# Fitting a nanobody to a hydrophobic site on an Aureispira SRPBCC protein

This site on an SRPBCC domain-containing protein from Aureispira posed a problem of shape. Its helices, strands and loops presented mostly aliphatic and aromatic side chains, which offered plenty of surface to bury but few polar groups to orient a partner.

Target sequence: MSKNKIESKITIHAPIETVWAVLSNFEKYHEWNSFTPKIELTNELGSTVGLHVRLNPRSSKTILQKETLLAWEEGERLEWGITDAWLVRTIRIQHLKAIDENTTEYYTSDAFEGPLTRLILFFYRTKIQIGFDDVCTGLKKQVEGL

Starting nanobody: QLQLVESGGGLVQAGGSMRLSCAASGSISNDIMGWHRQAPGKQRELVAAINSVGAYYDDSVKGRFTISRDNTKNTVYLQMNSLKVEDTAVYYCARQRLFYVLYEYWGQGTQVTVSS

This is the structural model for those sequences.
Amino acid sequence: MSKNKIESKITIHAPIETVWAVLSNFEKYHEWNSFTPKIELTNELGSTVGLHVRLNPRSSKTILQKETLLAWEEGERLEWGITDAWLVRTIRIQHLKAIDENTTEYYTSDAFEGPLTRLILFFYRTKIQIGFDDVCTGLKKQVEGL
Amino acid sequence: QLQLVESGGGLVQAGGSMRLSCAASGSISNDIMGWHRQAPGKQRELVAAINSVGAYYDDSVKGRFTISRDNTKNTVYLQMNSLKVEDTAVYYCARQRLFYVLYEYWGQGTQVTVSS
């Protein structure tokens, strides 16, 4: 495990297309995604992604984080990140893998590089890890409750 | 627009102490505030940073420098003890937001000179 990467995964008892339908429906993120309850994006590579990040689960407050859409592989994968900043760069990956016809693995990670990486991870690693774990459980709960 | 003004620099003998201040024109309670330094001919380097949870120190200053803040005065401090000639630099106060480096604010800097 890279020390400059934060990751989480979960097994969801549903077909991959069902999981993808929930994951790609950003209008309903407020129902299940406590870490980023609102995400604004257009499916156009290179476009701006507006992430409304909740770092304190006991608060309704969010911080708007702007990133770039880096990949959209229909039914399988989403990537966004910060690629052009010299102080810190990030790549967030979300990936679906069919284990069998009714079981899907959701994996997510965020990888950091640049001179402020140690500073950012010092202050935020635990909060981001908790947030990613909550995304995993929220997605599973939303999908399995259909 | 947030403005940052450093003060407190000057000349000090090696082994001495000095306290830098950074006054912000607005609230800093939700930000990472930090001190960076740049010696002649060298790249700017992070010295220390602080948020509401804790403080981070570069290994070269750990145990000698202390960062603190007063949110009621919107001010960040750097207490520098056991100063070395190698600490000679212009010290800059800076503000950093989570994941996002587009709005990084810097002060004009304050010179710290440590004589042997």
């Amino acid at each position: 495990m890279s020390k400059n990467k934060i990751e989480s995964k979960i097994t969801i008892h549903a077909p991959i297309e069902t999981v993808w339908a929930v994951l790609s429906n950003f209008e309903k993120y407020h129902e299940w995604n406590s870490f980023t309850p609102k995400i604004e994006l257009t499916n156009e590579l290179g476009s701006t992604v507006g992430l409304h990040v909740r770092l304190n689960p006991r608060s309704s407050k969010t911080i708007l984080q702007k990133e770039t859409l880096l990949a959209w592989e229909e039914g399988e994968r989403l990537e966004w990140g910060i690629t052009d900043a010299w102080l810190v760069r990030t790549i967030r990956i979300q990936h679906l893998k069919a284990i069998d016809e009714n079981t899907t693995e959701y994996y997510t990670s965020d990888a950091f590089e640049g001179p402020l990486t140690r500073l950012i991870l010092f202050f935020y690693r635990t909060k981001i890890q908790i947030g990613f774990d909550d995304v995993c459980t929220g997605l599973k709960k939303q999908v399995e409750g259909l | 627009q947030l403005q940052l003004v450093e003060s407190g620099g000057g000349l000090v003998q090696a082994g001495g102490s000095m306290r830098l201040s950074c006054a912000a024109s607005g609230s800093i309670s939700n930000d990472i505030m930090g001190w960076h330094r740049q010696a002649p001919g060298k790249q700017r380097e992070l010295v220390a940073a602080i948020n509401s949870v804790g403080a981070y120190y570069d290994d070269s200053v750990k145990g000698r420098f202390t960062i603190s803040r007063d949110n009621t005065k919107n001010t960040v401090y750097l207490q520098m003890n056991s100063l070395k000639v190698e600490d000679t630099a212009v010290y800059y106060c800076a503000r950093q937001r989570l994941f996002y480096v587009l709005y990084e604010y810097w002060g004009q800097g304050t010179q710290v000179t440590v004589s042997s």

All structures and outcomes here were computed, and none was confirmed by experiment. Residues are numbered sequentially along each chain, without an antibody numbering scheme. Each mutant was made from, and compared with, the incumbent, meaning the best design up to that point.

## 1. A55→R

Binder A55, in CDR2, had no assignable contacts because the starting design could not be placed reliably on the target. Predicted binding with arginine was level with the incumbent's, and alanine stayed. The mutant's placement was also uncertain, which left nothing structural to interpret.

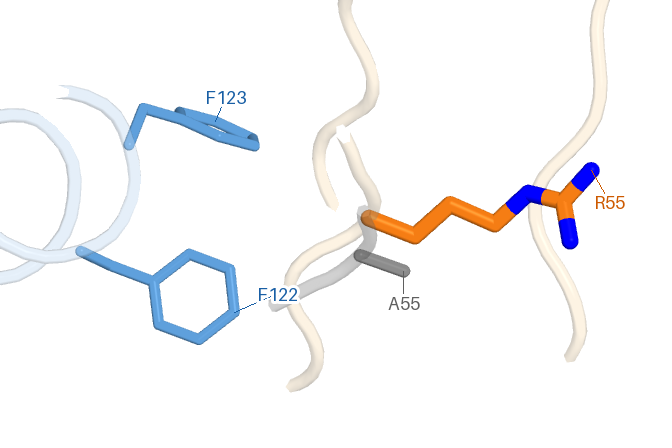
A55→R near target F122 and F123, with the old side chain gray, the new one orange and target residues blue. The close-ups each come from a single predicted structure, whose polar contacts are dashed; the text counts only contacts that most of the models share.

## 2. F99→L

The partners of binder F99, in CDR3, were likewise unknown. The nanobody carrying leucine matched the incumbent in modelled binding and was not kept. Exchanging the ring for a smaller hydrophobic group left its position unresolved.

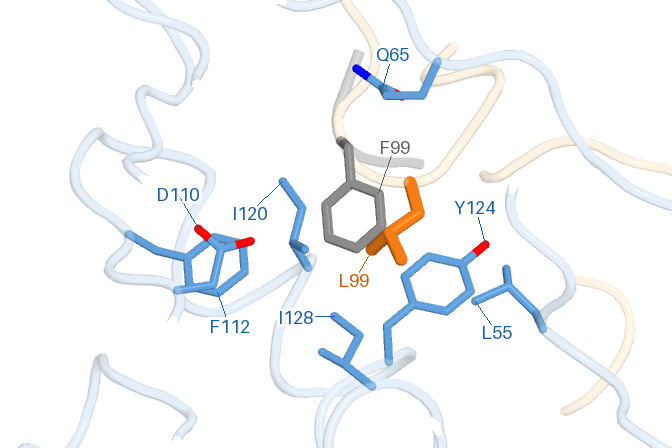
F99→L among target L55, Q65, F112, I120, Y124 and I128.

## 3. G54→E

Binder G54, in CDR2, had no side chain and no dependable location on the target. The predicted effect of glutamate was an improvement, and this mutant became the incumbent. A defined pose emerged, with E54 against target F122 and F123. Its methylene groups may have given those rings a surface to rest on, or replacing glycine may have steadied the loop.

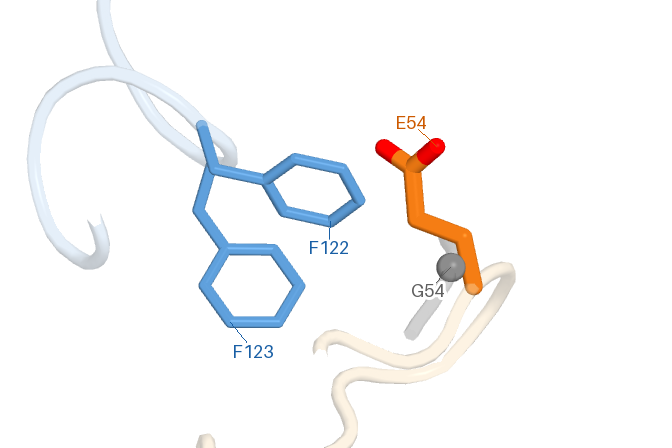
G54→E beside target F122 and F123.

## 4. D31→Y, N51→L and L98→D

Binder D31 in CDR1 had no consistent partner, N51 in CDR2 lay against target F123, and L98 in CDR3 met target L55, I63, Q65 and Y124. Computed binding showed a gain, and all three substitutions were carried forward.

The pose shifted. Y31 remained free, L51 reached target F123 and Y124, and D98 met only target Q65. Binder Q96 gained a hydrogen bond to target Y124, F99 settled against the same ring, and L102 reached target L116. Target R118 lost its contact with binder Y56 and its salt bridge with D59. Better enclosure of target Y124 may have outweighed those losses, but no single substitution could be credited.

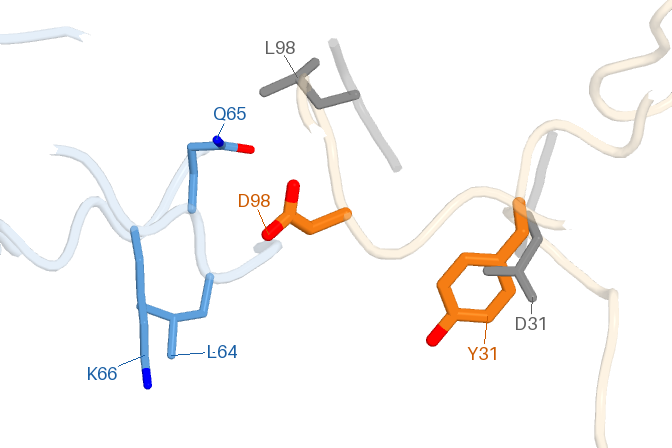
L98→D and D31→Y with the two binders superposed, showing target L64, Q65 and K66.

## 5. F99→A

Binder F99 now lay against target V53, L55, Q65, Y124 and I128, and its backbone hydrogen-bonded to Q65. The alanine mutant was predicted to bind about as well, and F99 stayed. A99 retained the bond and packing with target Q65, while binder Y100 picked up target Y124 but lost target I82 and its hydrogen bond to D110. That adjustment may have compensated for the missing ring.

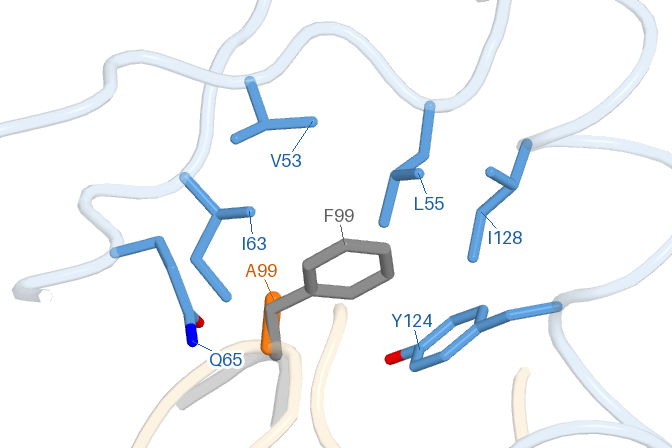
F99→A among target V53, L55, I63, Q65, Y124 and I128.

## 6. L51→V

Binder L51 spanned the helical target residues F123 and Y124. Valine brought a large loss in predicted binding and was discarded. V51 touched only target F123, suggesting that the shorter, β-branched side chain could not cover both rings.

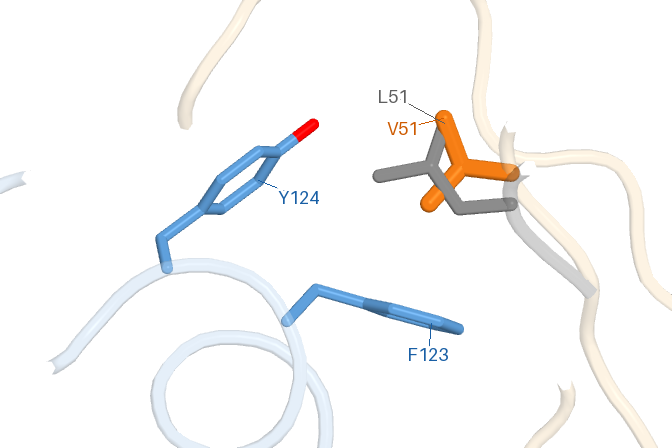
L51→V beside target F123 and Y124.

## 7. Y103→F

Binder Y103, in CDR3, rested on target L87, L116 and L119. Modelled binding rose with phenylalanine, which was kept. F103 held target L116 and L119, while binder Y56 lost contact with target F123. Removing a hydroxyl from among leucines plausibly lowered the cost of shedding water, although the contacts alone did not explain the gain.

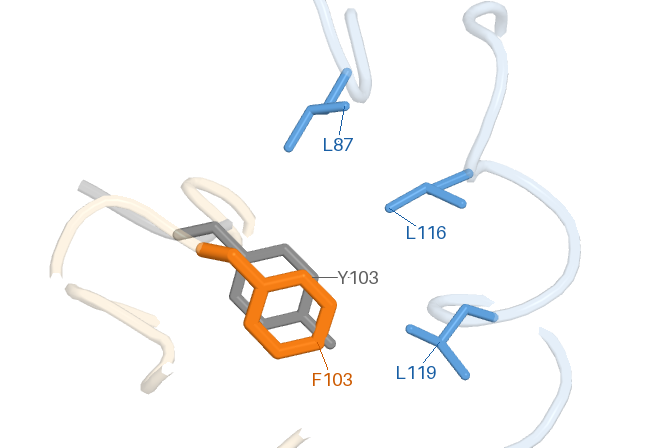
Y103→F near target L87, L116 and L119.

## 8. D98→L, F99→S and L102→V

In CDR3, D98 grazed target L64 and Q65, F99 covered the patch around target Q65 and Y124, and L102 sat among target L87, V88, L116 and I120. This mutant underperformed the incumbent in predicted binding and was dropped.

L98 only brushed target I63 and L64, S99 hydrogen-bonded to target Q65, and V102 scarcely reached target A85 and V88. Binder Y100 exchanged target I82 and T90 for Y124, while binder Y56 and V101 gained target F123 and Q65, respectively. Lost hydrophobic packing was a likely cause, though the substitutions were not separated.

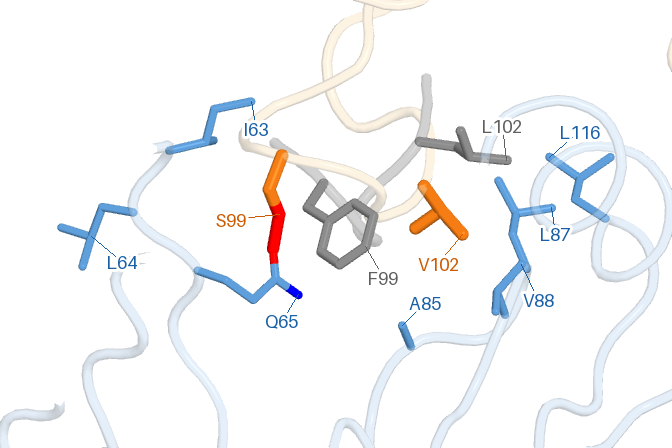
F99→S and L102→V near target Q65, A85, L87, V88 and L116.

## 9. V53→G

Binder V53, in CDR2, made no lasting contact with the target. Removing its side chain left computed binding essentially unchanged, and valine stayed. G53 also lacked a partner, consistent with a position outside the interface, although binder Y56 regained target F123.

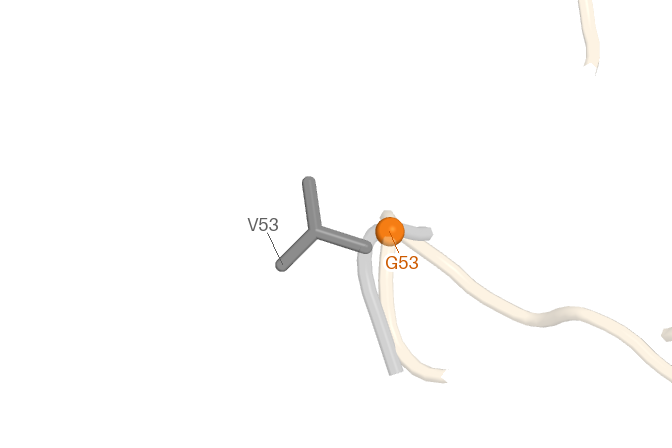
V53→G, with no target residue close enough to draw.

## 10. V101→I

Binder V101, in CDR3, lightly touched target Q65 and I82. The prediction for isoleucine was parity, so the incumbent stood. I101 sat more firmly on target I82, but one extra carbon apparently buried too little to matter.

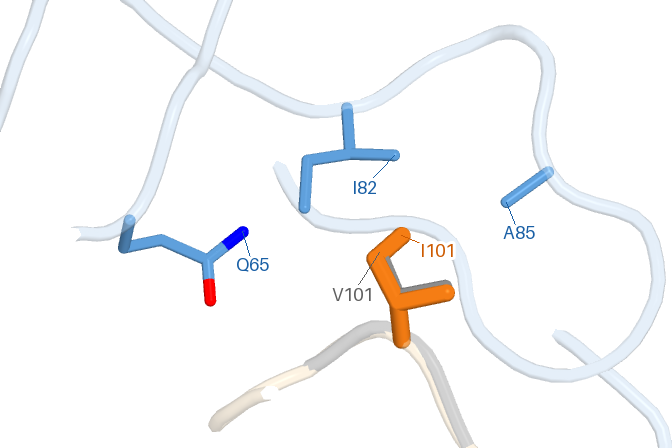
V101→I near target Q65, I82 and A85.

## 11. I32→N, A55→L and L102→I

Binder I32, in CDR1, lay on target F123 and Y124, A55 skimmed target F122, and L102 occupied its aliphatic pocket. The mutant fell far below the incumbent in predicted binding and was set aside. It could no longer be placed reliably. Added polarity at position 32 and altered branching at 102 were plausible causes, but none of the three substitutions was isolated.

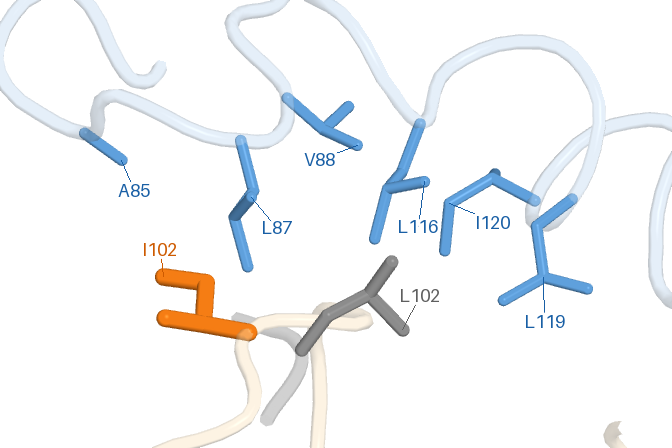
L102→I laid onto the earlier design's pose, near target L87, V88, L116 and I120.

## 12. A49→M, Y56→F and Q96→M

In CDR2, A49 touched target L119 and F123, and Y56 touched target L119 and F122. Q96, in CDR3, hydrogen-bonded to target Y124. The computed outcome was a large loss, and the incumbent remained. No trustworthy pose survived. Methionine might have crowded position 49 and could not have reproduced glutamine's hydrogen bonding at 96, but the blame could not be apportioned.

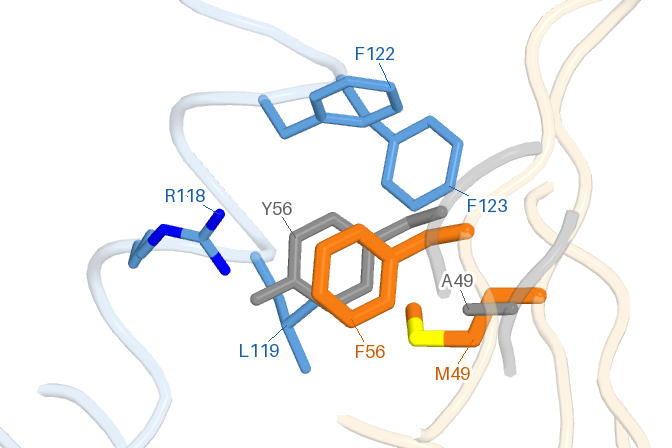
Y56→F and A49→M near target R118, L119, F122 and F123.

## 13. L51→I, Y56→F and L102→Y

Binder L51 met target F123 and Y124, Y56 met target L119 and F122, and L102 met target L87, V88, L116 and I120. Predicted binding dropped sharply, and nothing was retained.

F56 added target R118 and F123, but I51 lost target Y124, and Y102 kept only target V88 and I120. Isoleucine thus echoed valine at position 51, suggesting that β-branching fitted poorly there. The bulky tyrosine at 102 may also have contributed.

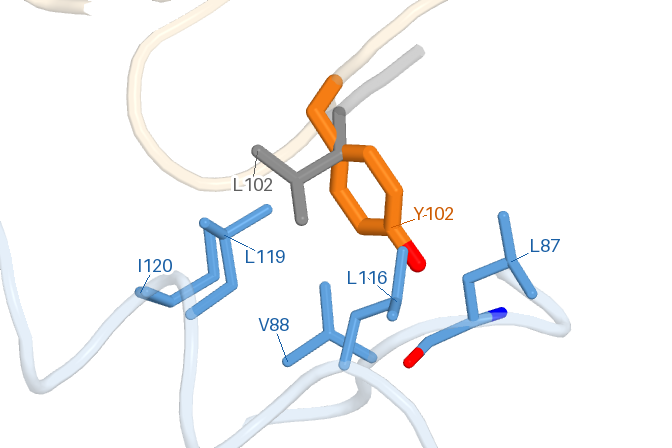
L102→Y among target L87, V88, L116, L119 and I120.

## 14. L102→H

Binder L102, enclosed by target L87, V88, L116 and I120, was here changed alone. The histidine mutant trailed the incumbent in modelled binding and was rejected. H102 merely grazed target A85, and contacts gained by binder Y56 with target F123 and binder D98 with target Q65 did not compensate. A flat, polar ring probably suited this pocket poorly.

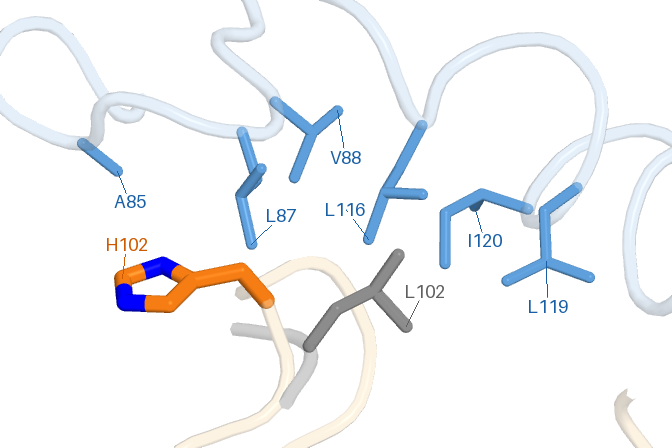
L102→H near target A85, L87, V88, L116 and I120.

## 15. D98→T

Binder D98 made only glancing contact with target L64 and Q65. Threonine improved predicted binding and was adopted. T98 lightly touched target I63, L64 and Q65, and binder Y56 recovered target F123. That recovery had also occurred in mutants that did not improve, so the contacts explained little. Removing a charge beside a partly hydrophobic strand may have helped.

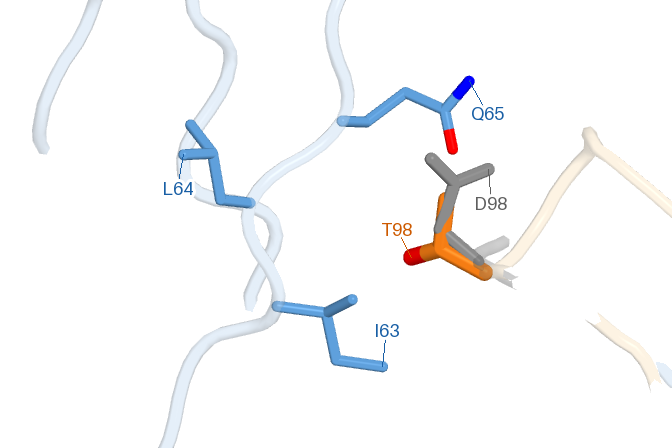
D98→T beside target I63, L64 and Q65.

## 16. Y100→I

Binder Y100, in CDR3, nestled among target I82, T90, D110, F112, I120 and I128, hydrogen-bonding to D110 and, through its backbone, to Q65. Computed binding with isoleucine was about equal, and tyrosine stayed. I100 kept the backbone bond and met target Q65, I82, V88, T90, F112 and I120. Hydrophobic filling apparently sufficed without the bond to target D110.

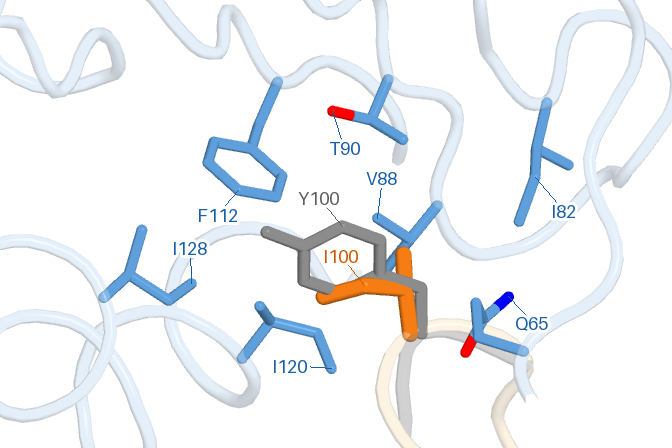
Y100→I among target Q65, I82, V88, T90, F112 and I120.

## What this target wants from a binder

The best design was mutant 15, which differed from the start by D31→Y, N51→L, G54→E, L98→T and Y103→F. It was predicted to bind far better than the start, with a confidently modelled interface.

Final nanobody: QLQLVESGGGLVQAGGSMRLSCAASGSISNYIMGWHRQAPGKQRELVAAILSVEAYYDDSVKGRFTISRDNTKNTVYLQMNSLKVEDTAVYYCARQRTFYVLFEYWGQGTQVTVSS

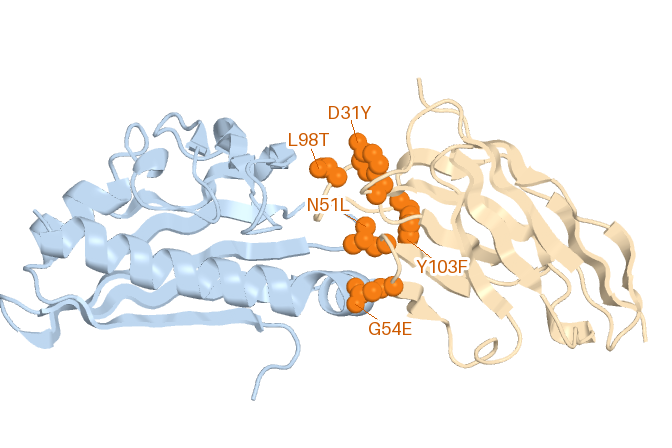
The final complex, with the target pale blue, the binder pale orange and side chains that differ from the start as orange spheres.

The predictions favored close hydrophobic cover of target L119, F122, F123 and Y124, supplied by binder I32, A49, L51, E54 and Y56, with Q96 hydrogen-bonding to target Y124. Leucine at 51 had the clearest support, and glutamate outdid glycine at 54. Around target L87 and L116, they favored leucine at 102 and phenylalanine at 103, alongside framework L46.

On the target's strands, the predictions preferred threonine to aspartate at binder position 98. Position 100 accepted tyrosine or isoleucine, both with a backbone bond to target Q65, and position 99 tolerated alanine despite phenylalanine's broad contacts.

The changes to avoid, on these predictions, were valine at binder position 51 and histidine at 102. Isoleucine at 51, other replacements at 102, polarity at 32, bulk at 49 and loss of Q96 were also suspect, but were seen only in combination with other substitutions.